Interviewer: How does a small protein grip a mostly helical site where greasy leucines and isoleucine lie among acidic side chains? The target is a Dabb family protein from Micrococcales, and the design is a 63-residue minibinder.

Target sequence: MSAGALIRAPIDRRVQDRRVTEPTPPERPVVHVVLTRWKPDAPADALESMRARTRRFPVTVPGVLGVVEGPSSSPEGLEAGYTWALVVTFRDARARDAYLTHPAHLPVAEVIGEFAERLVVFDLDG

Starting binder: DKRIFIYADSEGDYHLFFVERTEEGETFLLVIIDARNREEAREIALREAKKLGIPESNIFLAI

Here is the predicted structure of the unmutated complex.
């Protein structure tokens, strides 16, 4: 059946429900890697604003341990046309899952969705 | 302004995450959907977007 009517709900309700109902799992960090190639007409100011938001994730998104973003500095020239990488390290998989719907992340997902012509997302356990 | 994010969780389930900006702030609704893959999830998202007057350009992946 189709989704129900839109309602207002604080994002934090799901975090509190998780704390009430789950045992503390073993910590296993997750590294979330995003590679993009931008459309030729992607506005530079929109991309820079998005990049600035990603650098704030350690203070805006619970469970983010660190962020590294930027162009390749590899001398090997094997980027396959990708020109930007975002690497987010999370405390565990639950933090990564909560991030995907977190309000601080959504503007970043929008810019990528609108302006990336190629996209790779690759997660690995630490 | 209304947007839909397609979210795939770690259990393999797909969700639509509806986001609407209102005068009181942003409202959110997360709904699990019966999709076996990203293509089916996108088809469902497009159908719901049409019902809600959400343009296709406002459908995103939650990544």
């Amino acid at each position: 059946m189709s989704a129900g009517a839109l309602i207002r709900a604080p994002i934090d309700r799901r975090v509190q429900d998780r704390r009430v109902t789950e045992p503390t799992p073993p910590e296993r960090p997750v590294v979330h890697v995003v590679l993009t190639r931008w459309k030729p007409d992607a506005p530079a100011d929109a991309l820079e604003s998005m990049r600035a938001r990603t650098r704030r994730f350690p203070v805006t998104v619970p469970g983010v341990l660190g962020v590294v973003e930027g162009p390749s500095s590899s001398p090997e020239g094997l980027e396959a046309g990708y020109t930007w990488a975002l690497v987010v390290t999370f405390r565990d998989a639950r933090a990564r899952d909560a991030y995907l719907t977190h309000p601080a992340h959504l503007p970043v997902a929008e810019v990528i969705g609108e302006f990336a012509e190629r996209l790779v997302v690759f997660d690995l356990d630490g | 302004d209304k947007r839909i994010f397609i979210y795939a969780d770690s259990e393999g389930d797909y969700h639509l995450f509806f986001v609407e900006r209102t005068e009181e702030g942003e409202t959110f609704l997360l709904v699990i959907i019966d999709a076996r893959n990203r293509e089916e999830a996108r088809e469902i998202a497009l159908r719901e977007a049409k019902k809600l007057g959400i343009p296709e350009s406002n459908i995103f992946l939650a990544i």

Designer: It has to cover nonpolar surface while leaving charged groups with water or a partner. All the structures and outcomes here are computed, and none has been measured.

Interviewer: What is your verdict on editing the binder's arginine 38 to glutamine?

Designer: Neutral; predicted binding is about flat. Neither side chain at this helix position keeps a contact with the target. The pose shifts and binder Ser10 gains a backbone hydrogen bond to target Asp97, but the start remains the best design so far.

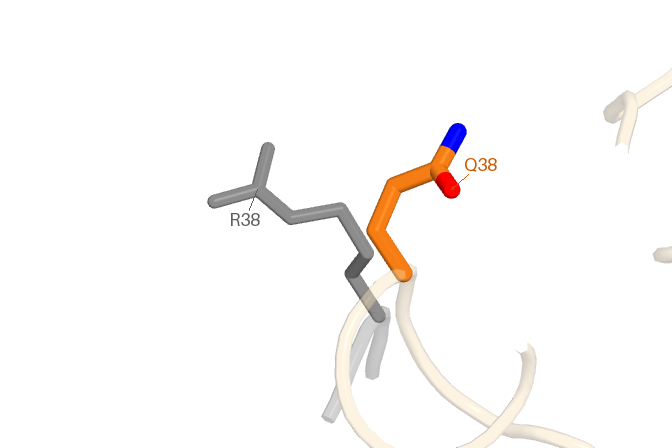
Arginine 38 to glutamine, with the old side chain gray and the new one orange; target residues, blue in close-ups, are too distant to appear here. The close-ups each come from a single predicted structure, whose polar contacts are dashed; the text goes by what most predictions agree on, which may be fewer bonds.

Interviewer: Judge isoleucine 63 to phenylalanine: does binding drop?

Designer: Yes, it is predicted to drop. Ile63, the binder's last residue, nestles against target Ile112, Leu119 and Val121 and makes a backbone hydrogen bond to His105. The variant has no reliable pose, so I can only infer that the ring is too bulky. Isoleucine stays.

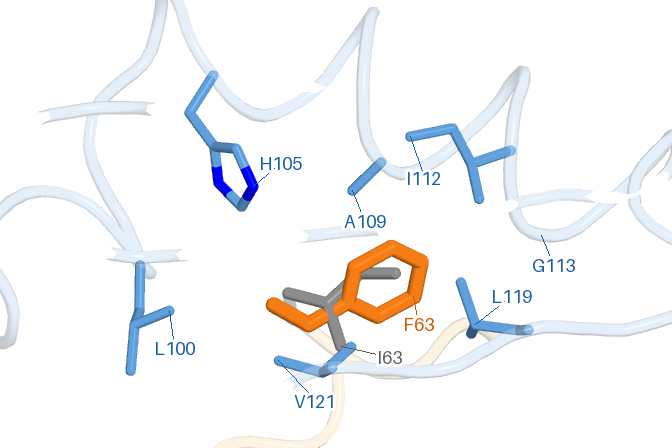
Isoleucine 63 to phenylalanine, near target His105, Ile112, Leu119 and Val121.

Interviewer: Predict the consequence of alanine 62 to methionine.

Designer: Weaker engagement is expected, so alanine stays. This loop residue rests against target Leu100, and with methionine the binder cannot be placed with confidence. A spot that suits a methyl group may lack room for a long side chain.

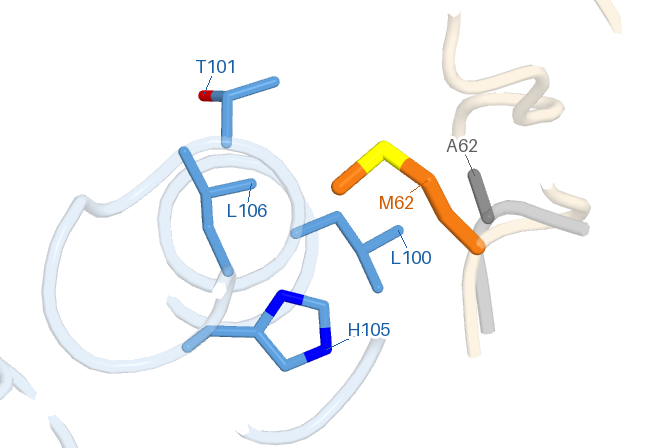
Alanine 62 to methionine, with target Leu100, Thr101, His105 and Leu106.

Interviewer: Do phenylalanine 5 to tyrosine, serine 10 to histidine and glutamate 48 to methionine together make a weaker binder?

Designer: Yes, a weaker one in the prediction, and none is kept. Binder Phe5, on the first strand, covers target Leu106, Ala109 and Glu110. The binder's loop residue Ser10 hydrogen bonds to target Asp97, while its helix residue Glu48 only grazes target Ala3. No dependable pose emerges, and the loss cannot be assigned to one edit.

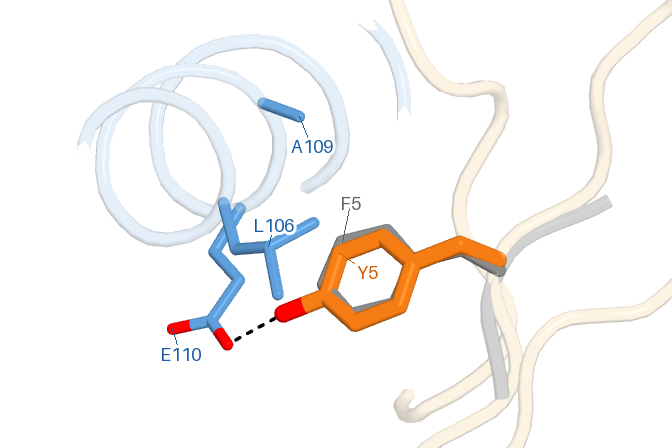
Phenylalanine 5 to tyrosine, with target Leu106, Ala109 and Glu110.

Interviewer: Is leucine 30 to aspartate a help, a hindrance or neither?

Designer: A help to predicted binding, making this the best design so far. On the binder's third strand, leucine brushes target Arg14 and Thr101; aspartate, in a shifted pose, brushes target Pro10. Such faint contacts do not explain the gain.

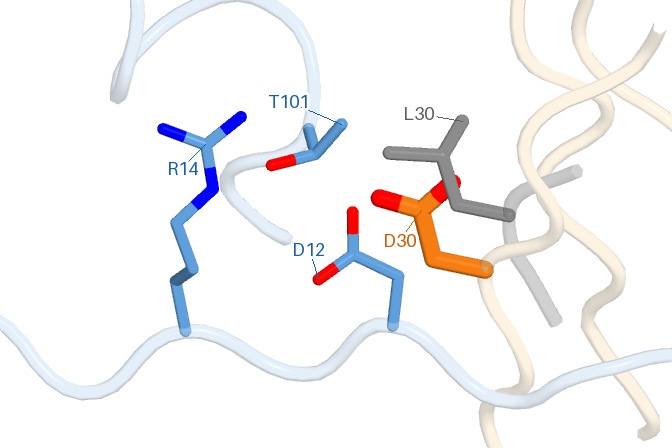
Leucine 30 to aspartate, with target Asp12, Arg14 and Thr101.

Interviewer: Does binding rise after valine 31 to tyrosine, lysine 51 to serine and isoleucine 63 to glutamine?

Designer: No, computed binding falls, and all three are dropped. Binder Ile63 now lies against target Val34, Ile112 and Val121. Glutamine retains only Val121 of these, plus the backbone bond to His105, though binder Phe60 gains contact with target Gly113. Strand position 31 hardly reaches the target, and helix position 51 has no lasting contact. A polar amide in a greasy spot is a plausible cause, but this step does not isolate it.

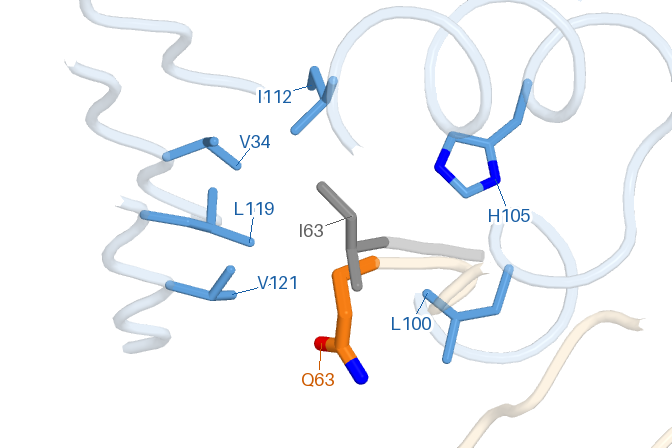
Isoleucine 63 to glutamine, near target Val34, His105, Ile112 and Val121.

Interviewer: What verdict would you give isoleucine 63 to tyrosine?

Designer: Unfavourable; modelled binding goes down, so isoleucine stays. The pose shifts, and tyrosine trades target Val34 for Leu119 while retaining Ile112, Val121 and the His105 bond. Taken with phenylalanine, this suggests that an aromatic ring fits less well even when it reaches the patch.

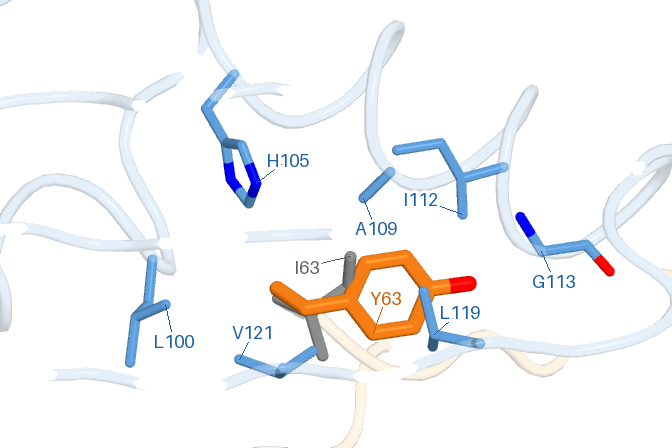
Isoleucine 63 to tyrosine, near target His105, Ile112, Leu119 and Val121.

Interviewer: Judge phenylalanine 5 to tyrosine with phenylalanine 60 to tyrosine: does binding drop?

Designer: Yes, predicted binding drops sharply, and both phenylalanines stay. Binder Phe5 lies against target Leu106 and Glu110, and binder Phe60, on the fourth strand, also meets that glutamate. The variant yields no trustworthy pose. Burying a hydroxyl without a partner is costly, which might apply at either ring.

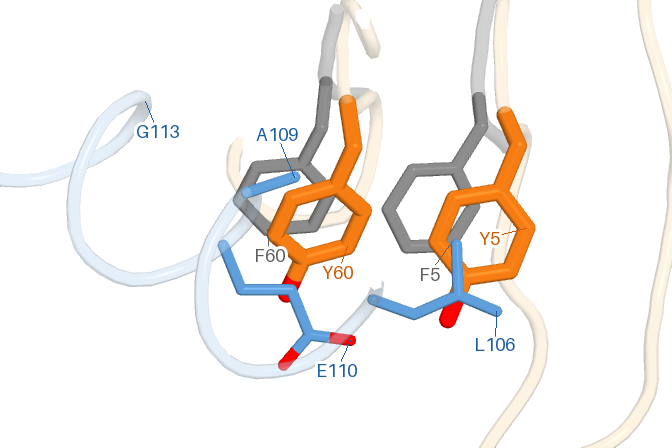
Phenylalanines 5 and 60 to tyrosine, with the variant laid onto the earlier pose beside target Leu106, Ala109, Glu110 and Gly113.

Interviewer: What does phenylalanine 17 to arginine do to engagement?

Designer: It is expected to weaken it, and the edit is not kept. From the binder's second strand, Phe17 contacts target Thr101 and Leu106. Arginine holds only Thr101, and the pose moves. A charged side chain is probably a poorer cover for that leucine.

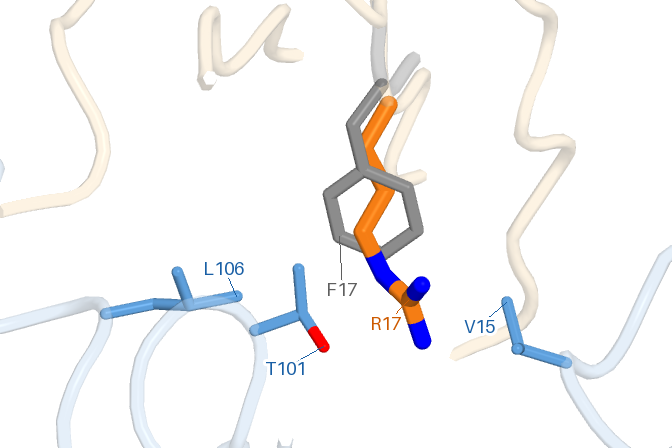
Phenylalanine 17 to arginine, with target Val15, Thr101 and Leu106.

Interviewer: Is the binder weaker with phenylalanine 17 to leucine and isoleucine 63 to valine?

Designer: Not weaker; predicted to be stronger, in fact, so both enter the best design so far. Binder Leu17 keeps target Thr101 and Leu106. Binder Val63 loses target Val34 but keeps Ile112, Val121 and the His105 bond. The pose shifts, and binder Phe60 reaches target Gly113. Smaller nonpolar side chains may let the binder settle better, though neither edit can take the credit alone.

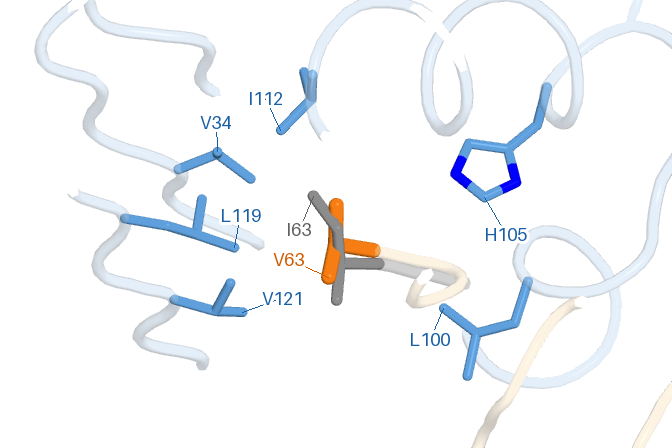
Isoleucine 63 to valine, near target Val34, His105, Ile112 and Val121.

Interviewer: Does arginine 3 to asparagine help, hinder or do neither?

Designer: It hinders predicted binding, so arginine stays. On the binder's first strand, Arg3 lies along target Glu110 and forms a salt bridge with it. Asparagine offers only a hydrogen bond, which presumably cannot replace both the charge pairing and the packing.

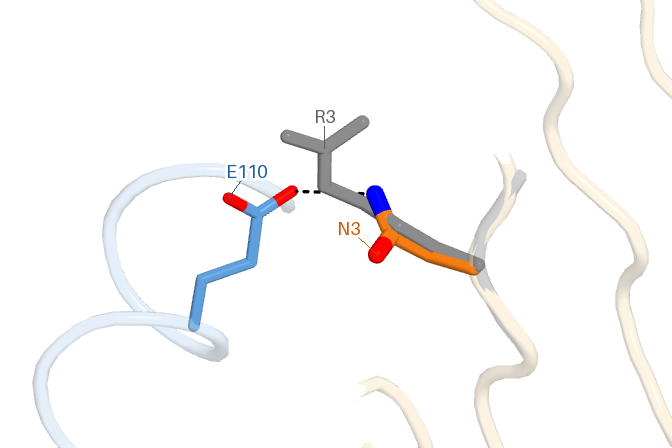
Arginine 3 to asparagine beside target Glu110, with the old binder laid onto the new pose.

Interviewer: Determine whether binding rises after alanine 8 to valine and phenylalanine 60 to leucine.

Designer: No, computed binding falls steeply, and neither is kept. Binder position 8, on the first strand, skims target Leu100 either way, and binder Leu60 meets target Glu110 and Gly113 as phenylalanine does. The unchanged partners leave this large loss unexplained.

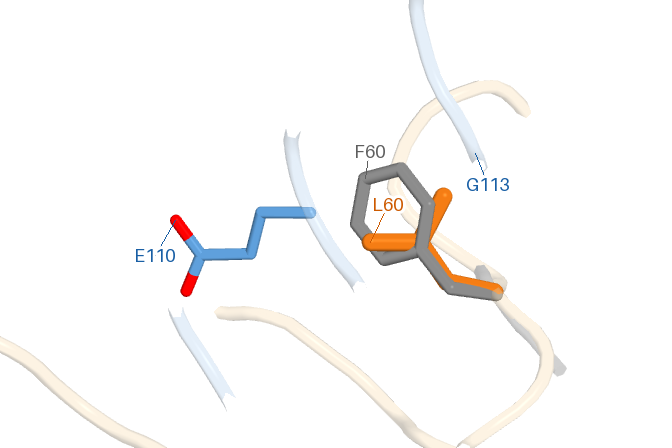
Phenylalanine 60 to leucine beside target Glu110 and Gly113, with the old binder laid onto the new pose.

Interviewer: Your verdict on serine 10 to lysine?

Designer: Unfavourable; predicted binding goes down, and serine stays. Binder Ser10 hydrogen bonds to target Asp97, whereas lysine makes only glancing contact. Opposite charges need suitable geometry to pair, and the short hydroxyl seems better placed in this loop.

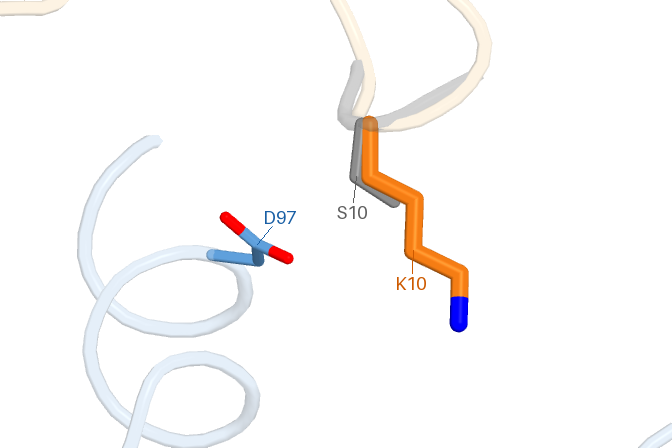
Serine 10 to lysine beside target Asp97, with the old binder laid onto the new pose.

Interviewer: Judge aspartate 9 to asparagine: does binding drop?

Designer: No, modelled binding climbs, and this becomes the best design so far. On the binder's first strand, Asp9 has no stable contact, but Asn9 rests against target Asp97. Binder Tyr7 gains contact with target Leu100, and binder Ser10 adds a backbone hydrogen bond to target Asp97. Removing a negative charge near that carboxylate probably eases repulsion with little change in shape.

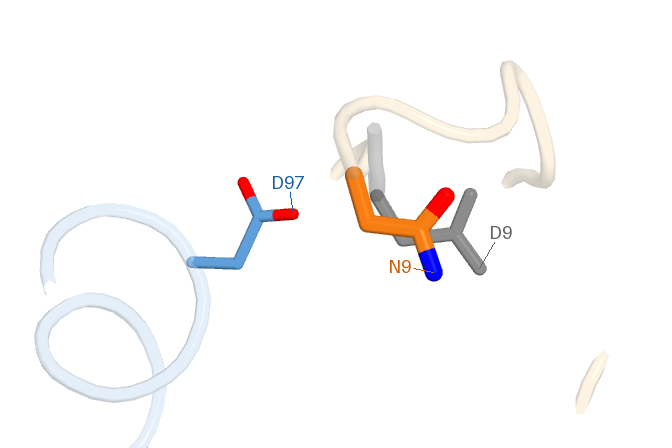
Aspartate 9 to asparagine beside target Asp97, with the old binder laid onto the new pose.

Interviewer: Predict the consequence of serine 10 to asparagine, leucine 17 to threonine and phenylalanine 28 to leucine.

Designer: Much weaker engagement is expected, so none carries forward. This step alters the binder's Ser10 at target Asp97, its Leu17 at target Thr101 and Leu106, and its third-strand Phe28 at target Pro103. The variant's placement is too uncertain to say which matters most.

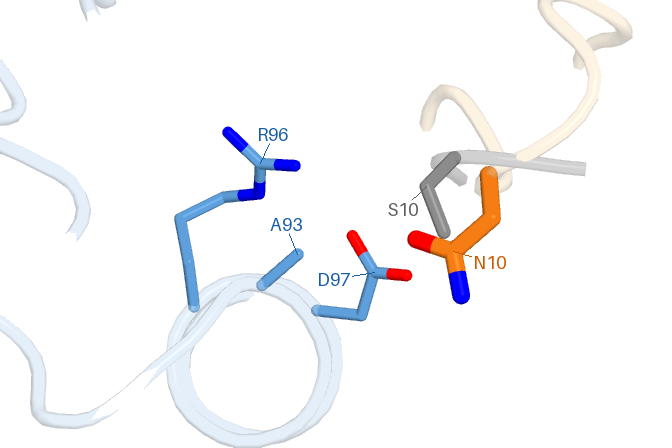
Serine 10 to asparagine, with the variant laid onto the earlier pose beside target Ala93, Arg96 and Asp97.

Interviewer: Do tyrosine 14 to tryptophan, leucine 17 to phenylalanine and isoleucine 32 to lysine make a weaker binder?

Designer: No, a stronger one by prediction, and all three join the best design so far. On the binder's second strand, position 14 has no persistent contact either way, and Phe17 covers target Thr101 and Leu106 as leucine does. On its third strand, Lys32 gives up isoleucine's faint touch on target Leu6 and Arg8. Elsewhere, binder Ala62 gains a backbone hydrogen bond to target His105, and binder Val63 reaches target Ala109. Those contacts may underlie the gain, but no single edit can be credited.

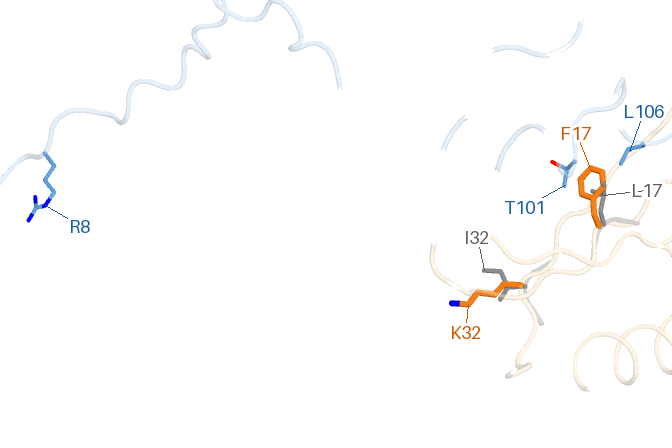
Leucine 17 to phenylalanine and isoleucine 32 to lysine, with target Arg8, Thr101 and Leu106.

Interviewer: Which design ranks highest overall?

Designer: That one, with a confidently modelled interface and far better predicted binding than the start. It differs by Asn9, Trp14, Asp30, Lys32 and Val63.

Final binder: DKRIFIYANSEGDWHLFFVERTEEGETFLDVKIDARNREEAREIALREAKKLGIPESNIFLAV

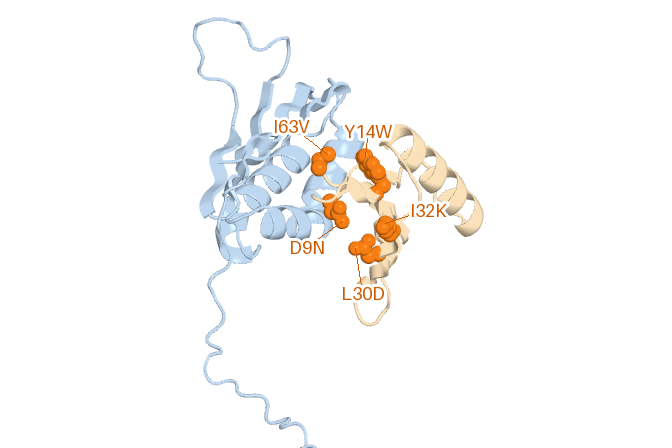
The whole final complex, with the target pale blue, the binder pale orange and side chains that differ from the start as orange spheres.

Interviewer: What does this target want from a binder?

Designer: The predictions favour a nonpolar face with well-placed polar partners. The binder's Phe5 and Phe17 cover target Leu106, its Tyr7 and Ala62 meet target Leu100, its Phe28 meets target Pro103, and its Phe60 meets target Glu110 and Gly113. Binder position 17 appears to accept phenylalanine or leucine. Position 63 does best with valine or isoleucine against target Ile112 and Val121, with backbone hydrogen bonds tying that end to target His105. For the acids, they favour binder Arg3 at target Glu110, and binder Ser10 with a neutral Asn9 at target Asp97.

On the binder, they disfavour aromatic rings at 63, methionine at 62, arginine at 17, lysine at 10, aspartate at 9 and asparagine at 3. Replacing Phe5, Phe28 or Phe60 also looks risky, although that evidence comes only from combined edits.